The target was a pyridoxamine 5'-phosphate oxidase family protein from Bacteroidota: MLGELSISEIETVLTNNVVGRLGAHADGKIYIVPVTYVYETGVVYGHTTEGLKIELLRKNPHCCFEVDEIKAIANWQSVIAWGWFEEVKGTEADKVLEKISARLLPLLPSETSYAARMGPTSAGRTSTQLGNSIVYRIVLTEKTGRYER

The starting antibody Fv, with its heavy chain (HC) and light chain (LC) each numbered sequentially, was: VH: EVQLQESGPSLVKPSQTLSLTCSVTGDSVTNLYWSWIRKFPGNKLEYMGYIKSDGKTIYHPSLKSRISITRDTSKNQYYLQLNSVTTEDTATYYCASLAGDVWGAGTTVTVSS VL: DIVLTQSPATLSVTPGDSVSLSCRASQSVGRDLHWYQQKSHESPRLLIKYASVRESGIPSRFSGSGSGTDFTLSINSVETEDFGMYFCQQANSETDTFGGGTKLEIK

Predicted structure:
Amino acid sequence: MLGELSISEIETVLTNNVVGRLGAHADGKIYIVPVTYVYETGVVYGHTTEGLKIELLRKNPHCCFEVDEIKAIANWQSVIAWGWFEEVKGTEADKVLEKISARLLPLLPSETSYAARMGPTSAGRTSTQLGNSIVYRIVLTEKTGRYER
Amino acid sequence: EVQLQESGPSLVKPSQTLSLTCSVTGDSVTNLYWSWIRKFPGNKLEYMGYIKSDGKTIYHPSLKSRISITRDTSKNQYYLQLNSVTTEDTATYYCASLAGDVWGAGTTVTVSS
Amino acid sequence: DIVLTQSPATLSVTPGDSVSLSCRASQSVGRDLHWYQQKSHESPRLLIKYASVRESGIPSRFSGSGSGTDFTLSINSVETEDFGMYFCQQANSETDTFGGGTKLEIK
Repeated sequence: MLGELSISEIETVLTNNVVGRLGAHADGKIYIVPVTYVYETGVVYGHTTEGLKIELLRKNPHCCFEVDEIKAIANWQSVIAWGWFEEVKGTEADKVLEKISARLLPLLPSETSYAARMGPTSAGRTSTQLGNSIVYRIVLTEKTGRYER
Repeated sequence: EVQLQESGPSLVKPSQTLSLTCSVTGDSVTNLYWSWIRKFPGNKLEYMGYIKSDGKTIYHPSLKSRISITRDTSKNQYYLQLNSVTTEDTATYYCASLAGDVWGAGTTVTVSS
Repeated sequence: DIVLTQSPATLSVTPGDSVSLSCRASQSVGRDLHWYQQKSHESPRLLIKYASVRESGIPSRFSGSGSGTDFTLSINSVETEDFGMYFCQQANSETDTFGGGTKLEIK
């Protein structure tokens, strides 16, 4: 059974996951990469390093975001969203890092070294904790969702 | 669910130190960033500063010489100290999450001789 | 520091009216502007974050717009529970600042 997710189902998929795909494009180049994220009320928050996705997003901040839950070929749901990339500084960067730490720390203590790599303790006032770390958000303007069950 | 509750004196004399406590329930004081905000008579709000999960602090420059924000992880509390108070420090003091989505009820402190 | 100027200082309306509250920043704050409501004897309540994003649980009659220096909070069809103080807050610098507030009162 194929269908479209309701608004509340879209919000649930975005809220319940911490890995998605960020699509950027500029200068004829399209780039899609997995990213760790936290979602709150129409905004995707992330923390990353310098690289191609950031180069493209600085040229064209309009981007695409995808998240899915796939159990089987005929049992899945996915959300595609569009929005605007913004780099975050100052107190707002600390707010974003707080959101990321609060969401991810409970998931990590027994399975990965993610906390040691990302560090919930500080992004500081600069974006250098992980070697040119960049705190960002994507303010979503449009969301769609589909499923097969 | 995170909840915040302020406690401390309602009256402090000029030149003394104002000390307030925020009790945090529903999460560890080390997991989030926590702020102090005050509201003056006449409804003016002032952001005072915050403490990060690693214990580092950020203060409003106008208060930096006399403010201290600290925490006690064993009691799950964080604190405000404001030195050398004057009557101009009379306000309602709030503790809040840095994001501003959770606030305590506020505590009114009068600075008067 | 970044100064936020809210206008009008007081806005008198009848329930059912639609209103707009203004916040102007002394320099660009990008989209890092937030709106709070404070009713009598209550603590502040976050309404709108990042200029236009409604906080969870906030009625759809509240909306925000703007970027840079000029921001607007709109209330479509004011309800009796909406009367109180409204504050804007900027967070685009090392220190947050608040506007002076707008009092929304019954006419």

All structures and outcomes here were computed, and none was checked by experiment.

## Trial 1: HC Tyr50 and LC Arg31

We began with HC Tyr50Trp and LC Arg31Tyr. The tyrosine, in CDR-H2, lay against target Thr91 and hydrogen-bonded to Asp94. The arginine, in CDR-L1, touched target Val139 and formed a salt bridge with Glu86.

Together, the mutations greatly decreased predicted affinity. The variant could not be placed reliably on the target, so the starting design remained our template. Lost polar bonds or the bulk of the new rings may have been responsible.

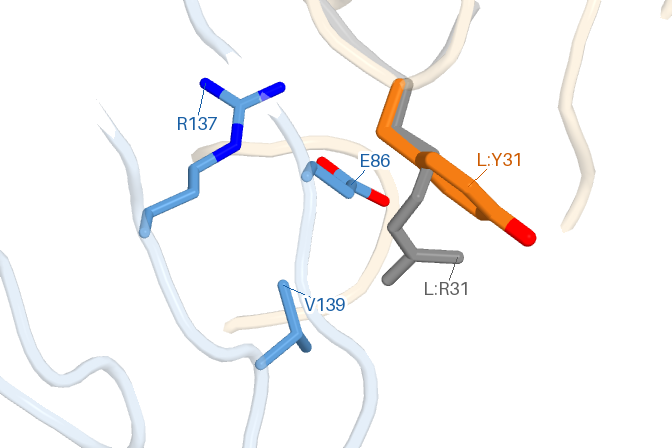
LC Arg31Tyr laid onto the starting pose near target Glu86, Arg137 and Val139, with the old side chain gray, the new one orange and target residues blue. The close-ups each come from a single predicted structure, whose polar contacts are dashed; a bond that most other predictions lack is treated as absent in the text.

## Trial 2: LC Arg31 and Glu94

Next came LC Arg31Ile and LC Glu94His. The arginine paired with target Glu86, while the glutamate, in CDR-L3, made a backbone hydrogen bond to target Thr91.

With these applied, predicted binding went up sharply, and both were carried into the template. Ile31 rested against target Arg137, and His94 had no lasting contact. Perhaps it helped to remove a positive charge near Arg137, or a negative one near an acidic helix, but neither mutation could be credited separately.

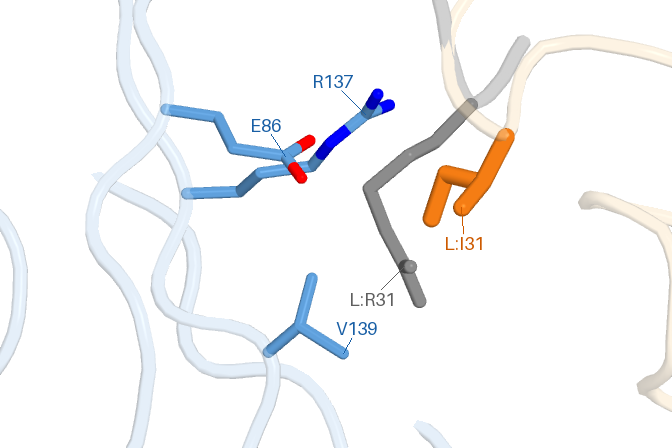
LC Arg31Ile beside target Glu86, Arg137 and Val139.

## Trial 3: LC Ala91 and Asn92

LC Ala91Ser and LC Asn92Asp changed neighbors in CDR-L3. The alanine sat against target Thr91 and Glu92, bonding backbone to backbone with the latter. The asparagine only grazed target Lys89, Gly90 and Glu92.

Predicted binding worsened, and we kept the template. Ser91 preserved the alanine's contacts and added a hydrogen bond to Glu92, while Asp92 just brushed Lys89. Burying a hydroxyl, or bringing another acid near Glu92, may have cost more than the new bond returned.

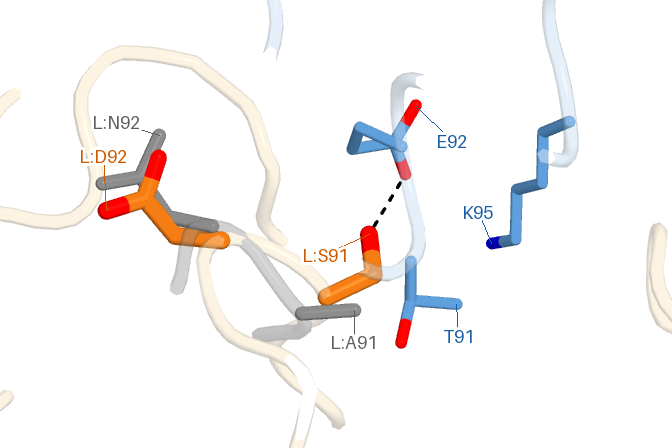
LC Ala91Ser and LC Asn92Asp with target Thr91, Glu92 and Lys95.

## Trial 4: LC Asp32 and Ala91

Here LC Ala91Ser, at the contact with target Thr91 and Glu92, was joined by LC Asp32Ser. That CDR-L1 aspartate formed a salt bridge with target Arg137 but also lay close to the like charge of Glu92.

The pair greatly reduced predicted affinity and was dropped. Both serines hydrogen-bonded to Glu92, and Ser32 also to Arg137. However, the Arg137 salt bridge disappeared, as did the bond from LC His34 to Glu92 and a salt bridge from LC Lys49 to target Glu40. Relieving the repulsion apparently did not cover those losses.

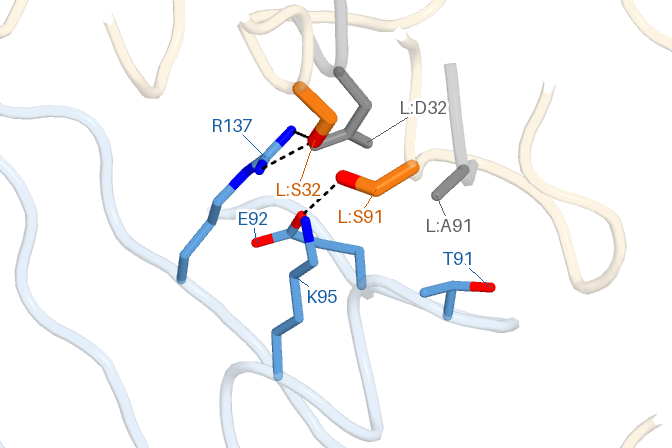
LC Ala91Ser and LC Asp32Ser among target Thr91, Glu92, Lys95 and Arg137.

## Trial 5: HC Tyr33 and Tyr50

HC Tyr33Val and HC Tyr50Pro replaced two aromatic rings. Tyr33, in CDR-H1, lay across target Asp94 and Glu98, with a backbone hydrogen bond to Glu98. Tyr50 covered target Thr91 and bonded to Asp94.

When both were applied, computed binding fell steeply, so the template stood. Val33 held on to Glu98 but no longer reached Asp94, and Pro50 made no steady contact. The smaller side chains probably left this face of the helix poorly covered, and proline may also have strained the binder's backbone.

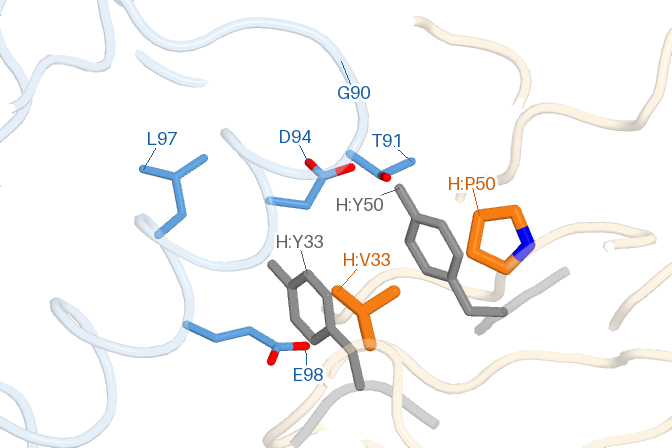
HC Tyr33Val and HC Tyr50Pro facing target Thr91, Asp94, Leu97 and Glu98.

## Trial 6: HC Tyr33 and LC Ile31

We then tried HC Tyr33Leu, at the contact with target Asp94 and Glu98, with LC Ile31Arg, which restored the original residue where isoleucine touched target Arg137.

Predicted binding became much worse, and neither was kept. Arg31 recovered its salt bridge with Glu86. Leu33 touched both acids but lost the backbone bond, and although hydrogen bonds appeared elsewhere, HC Lys52 lost a salt bridge with Asp94. The tyrosine ring may have helped seat its neighbors, though the returning arginine could also explain the decline.

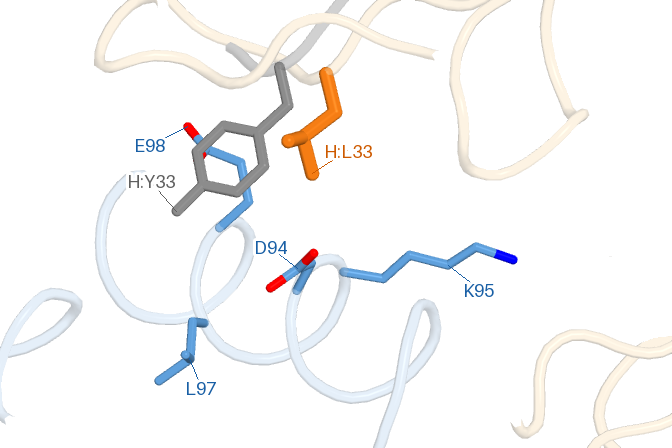
HC Tyr33Leu against target Asp94, Lys95, Leu97 and Glu98.

## Trial 7: HC Leu32 and LC Asn92

This trial combined HC Leu32His with LC Asn92Trp. The leucine, in CDR-H1, leaned on target Glu98, and the asparagine skimmed target Lys89, Gly90 and Glu92.

The changes lowered predicted affinity, leaving the template in place. His32 traded packing for a hydrogen bond to Glu98, Trp92 hardly met the target despite its size, and LC Lys49 lost its bridge to target Glu40. An exposed hydrogen bond competes with water, so it may have been a poor exchange.

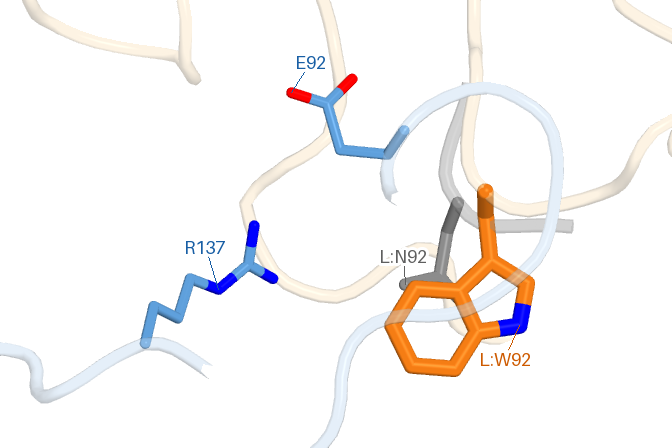
LC Asn92Trp near target Glu92 and Arg137.

## Trial 8: HC Leu32 and LC Ala91

HC Leu32Val shortened the side chain resting on target Glu98, and LC Ala91Arg lengthened the one tucked against target Thr91 and Glu92.

With this pair, modelled binding went far down, and we discarded it. No trustworthy complex emerged. Arginine might seem a natural partner for Glu92, but there was probably too little room where the two backbones met. The valine's share remained unknown.

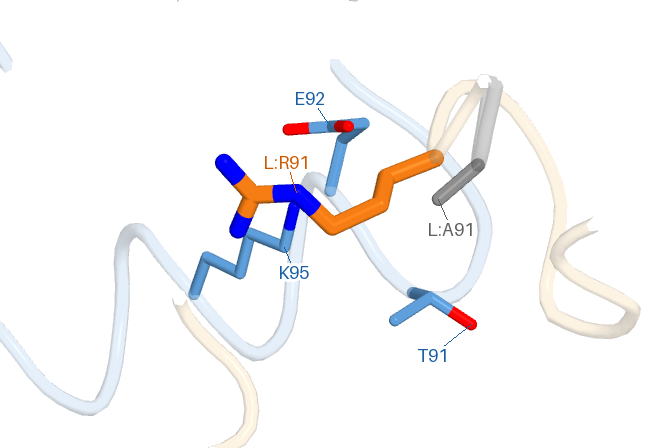
LC Ala91Arg laid onto the template's pose, with target Thr91, Glu92 and Lys95.

## Trial 9: HC Ala99 and LC Asp32

Next were HC Ala99Gly and LC Asp32Asn. The alanine, in CDR-H3, made only glancing contact with target Glu98. The aspartate sat beside target Glu92 and paired with Arg137.

Predicted binding worsened greatly, and the template was retained. Gly99 stayed peripheral, while Asn32 still touched Glu92 and hydrogen-bonded to Arg137. Since asparagine keeps roughly the shape of aspartate, this suggested that the charge mattered, although glycine could also have loosened CDR-H3.

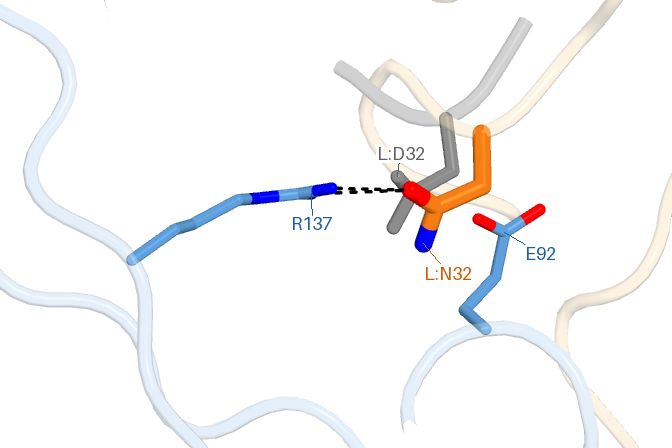
LC Asp32Asn with target Glu92 and Arg137.

## Trial 10: HC Tyr33 and LC Asp32

LC Asp32Asn, at the salt bridge to target Arg137, appeared again, now with HC Tyr33Asp, at the ring spanning target Asp94 and Glu98.

These mutations cut predicted affinity severely and were set aside. The binding arrangement was too uncertain to read contacts from. Plausibly, an aspartate facing two target acids added repulsion to the loss of both a ring and a salt bridge.

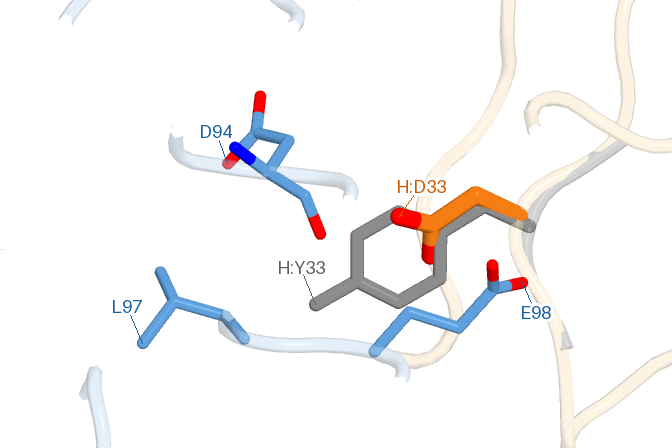
HC Tyr33Asp laid onto the template's pose, facing target Asp94, Leu97 and Glu98.

## Trial 11: LC Ile31 and Asp32

LC Ile31Lys and LC Asp32Met altered two residues that met target Arg137, the first through packing and the second through charge.

Once they were applied, computed binding dropped sharply, and the template stayed. No dependable placement was found. Removing an acid and adding a base beside Arg137 likely turned attraction into repulsion.

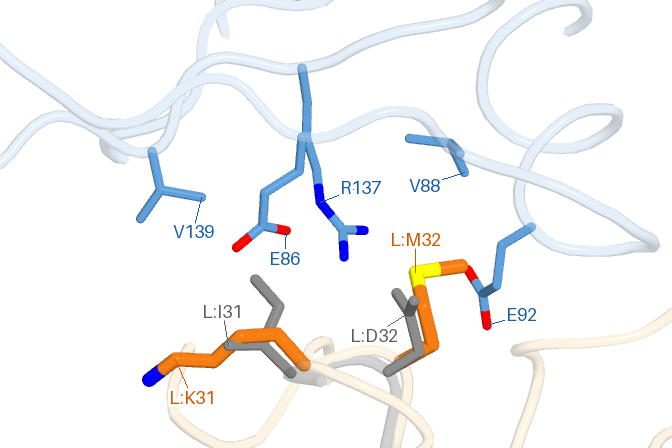
LC Asp32Met and LC Ile31Lys laid onto the template's pose near target Glu86, Glu92, Arg137 and Val139.

## Trial 12: HC Leu98 and LC Asn92

We moved to HC Leu98Gly and LC Asn92Pro. The leucine, in CDR-H3, nestled against target Thr91, Asp94 and Lys95, whereas the asparagine lightly touched the stretch around target Gly90.

Predicted binding deteriorated badly, so neither went forward. The complex could not be modelled with confidence. Glycine probably left a gap against the helix, and proline may have distorted CDR-L3 next to its backbone bond with the target.

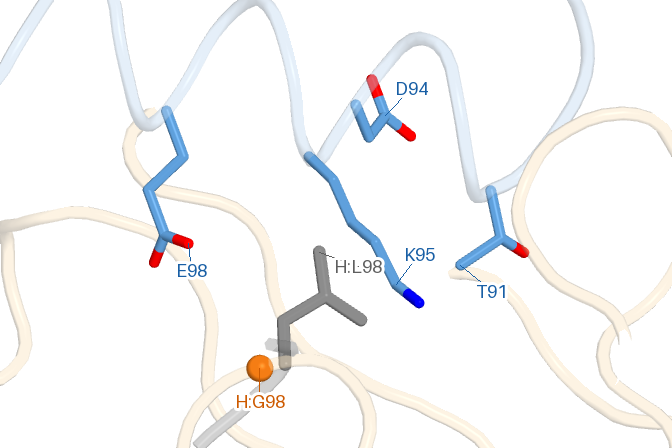
HC Leu98Gly laid onto the template's pose, with target Thr91, Asp94, Lys95 and Glu98.

## Trial 13: HC Leu98 and LC Asn92

The same positions received HC Leu98Tyr and LC Asn92Leu, again replacing close contact with target Thr91, Asp94 and Lys95 and light contact around target Gly90.

The substitutions greatly decreased predicted affinity and were not adopted. Again, no reliable pose emerged. With both glycine and tyrosine faring poorly, HC position 98 seemed to suit a medium-sized side chain, though LC Asn92 had changed each time too.

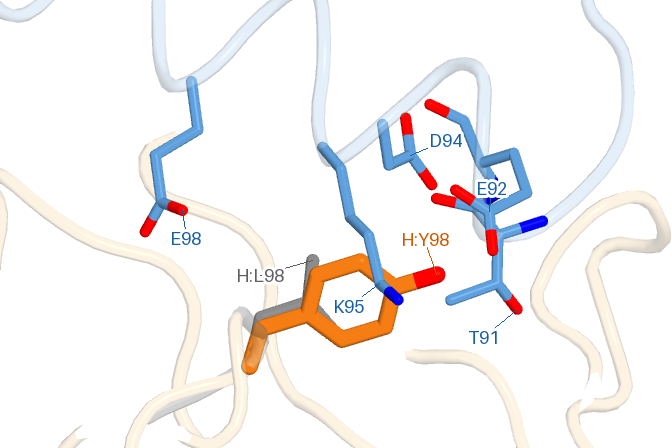
HC Leu98Tyr laid onto the template's pose among target Thr91, Glu92, Asp94, Lys95 and Glu98.

## Trial 14: LC Ser93 and Asp96

LC Ser93Thr and LC Asp96Gly both fell in CDR-L3. The serine just reached target Gly90, and the aspartate touched and hydrogen-bonded to target Thr91.

With these applied, predicted binding went up, and both entered the template. Thr93 grazed Gly90 and Thr91, and Gly96 had no steady contact. Target Thr91 gained hydrogen bonds to HC Tyr50 and the backbone of LC Ala91, while LC Lys49 and LC Tyr50 lost bonds to target Glu40 and Glu92, respectively. Removing the aspartate may have let the acidic helix settle better, although threonine could have contributed.

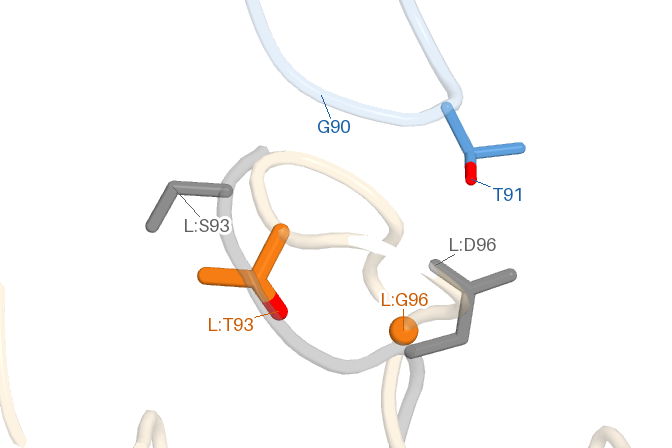
LC Ser93Thr and LC Asp96Gly beside target Gly90 and Thr91.

## Trial 15: HC Thr30 and Ile58

HC Thr30Glu changed a CDR-H1 residue with no steady target contact, and HC Ile58Lys a CDR-H2 residue that only brushed target Asp94.

Predicted binding worsened markedly, and the template held. Glu30 remained out of contact, but Lys58 formed a salt bridge with Asp94. Several polar bonds appeared elsewhere, while LC His94 lost its packing against target Gly90. The contacts did not explain so large a decline.

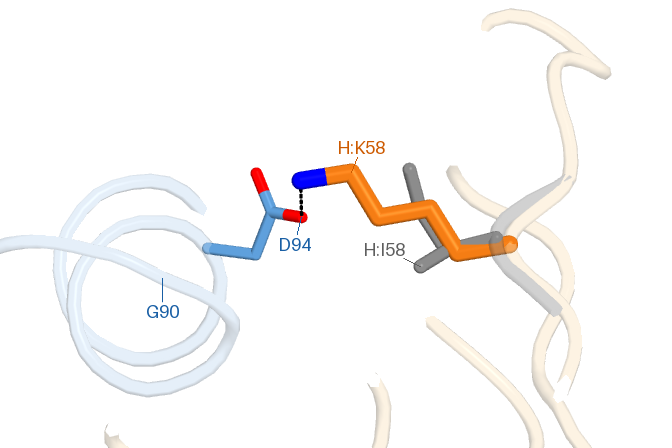
HC Ile58Lys with target Gly90 and Asp94.

## Trial 16: LC Asp32 and His34

LC Asp32Ile and LC His34Glu both bordered target Glu92. The aspartate also bridged to target Arg137, and the histidine hydrogen-bonded to Glu92 itself.

The pair strongly reduced predicted affinity and was left behind. No convincing complex was obtained. Isoleucine could not pair with Arg137, and glutamate probably put a repelling charge where Glu92 had found a partner.

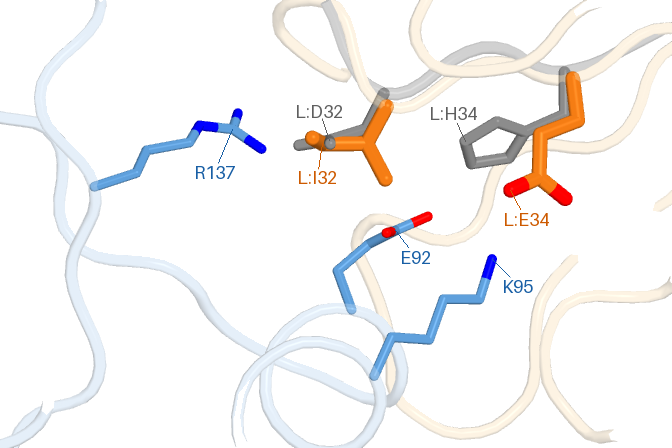
LC Asp32Ile and LC His34Glu laid onto the template's pose, with target Glu92, Lys95 and Arg137.

## Trial 17: HC Leu32 and LC His34

HC Leu32Tyr replaced the leucine against target Glu98, and LC His34Asn replaced the histidine bonded to target Glu92.

With both applied, modelled binding fell a long way, and the template was unchanged. The variant's position on the target was uncertain. The shorter asparagine may have missed Glu92, or tyrosine may have fitted less well than leucine.

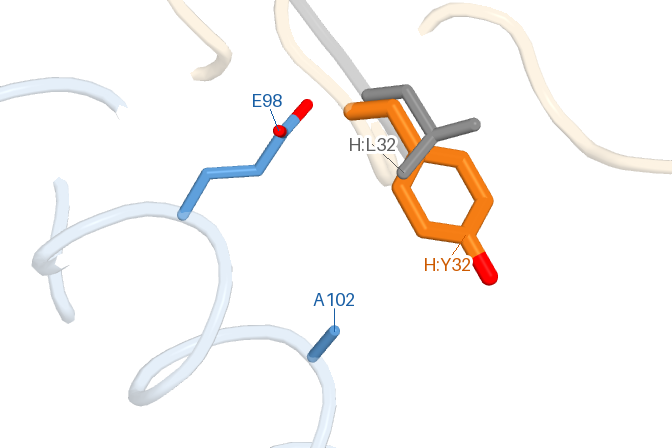
HC Leu32Tyr near target Glu98 and Ala102.

## What the predictions favored

The best design came from trial 14 and carried LC Arg31Ile, Ser93Thr, Glu94His and Asp96Gly. It had a confidently modelled interface and was predicted to bind far better than the start.

Its sequence was: VH: EVQLQESGPSLVKPSQTLSLTCSVTGDSVTNLYWSWIRKFPGNKLEYMGYIKSDGKTIYHPSLKSRISITRDTSKNQYYLQLNSVTTEDTATYYCASLAGDVWGAGTTVTVSS VL: DIVLTQSPATLSVTPGDSVSLSCRASQSVGIDLHWYQQKSHESPRLLIKYASVRESGIPSRFSGSGSGTDFTLSINSVETEDFGMYFCQQANTHTGTFGGGTKLEIK

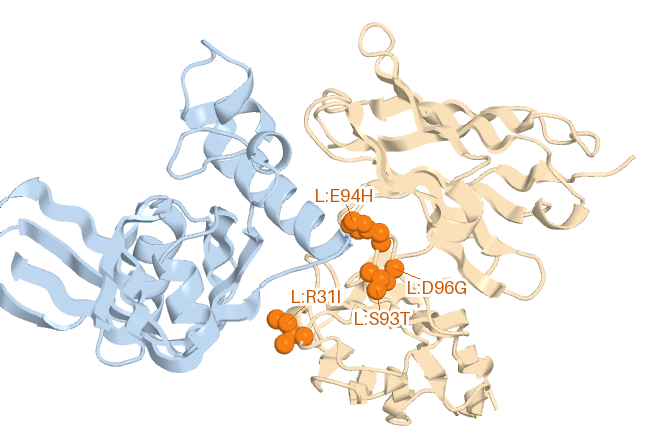
The whole final complex, with the target pale blue, the binder pale orange and side chains differing from the start as orange spheres.

The interface centered on the target's helix from Thr91 to Lys99, with Arg137 alongside. Because mutations came in pairs, preferences at single positions remained inferences.

On the heavy chain, the predictions favored tyrosines at 33 and 50 to cover target Thr91, Asp94 and Glu98, leucines at 32 and 98 for close packing, and Lys52 opposite Asp94.

On the light chain, they favored an acid at 32 and a compact hydrophobic residue at 31 for target Arg137, histidine at 34 for Glu92, and a small alanine at 91 where the backbones met. CDR-L3 did best with Asn92 retained and its acids at 94 and 96 removed, with His94 finally resting on target Gly90 and Thr91.

They disfavored positive charge beside Arg137, new acids facing the helix, and large size changes at snug positions. Nor did they reliably reward an extra hydrogen bond or salt bridge: both improvements gave up an existing polar contact, while several variants that gained one were predicted to bind worse.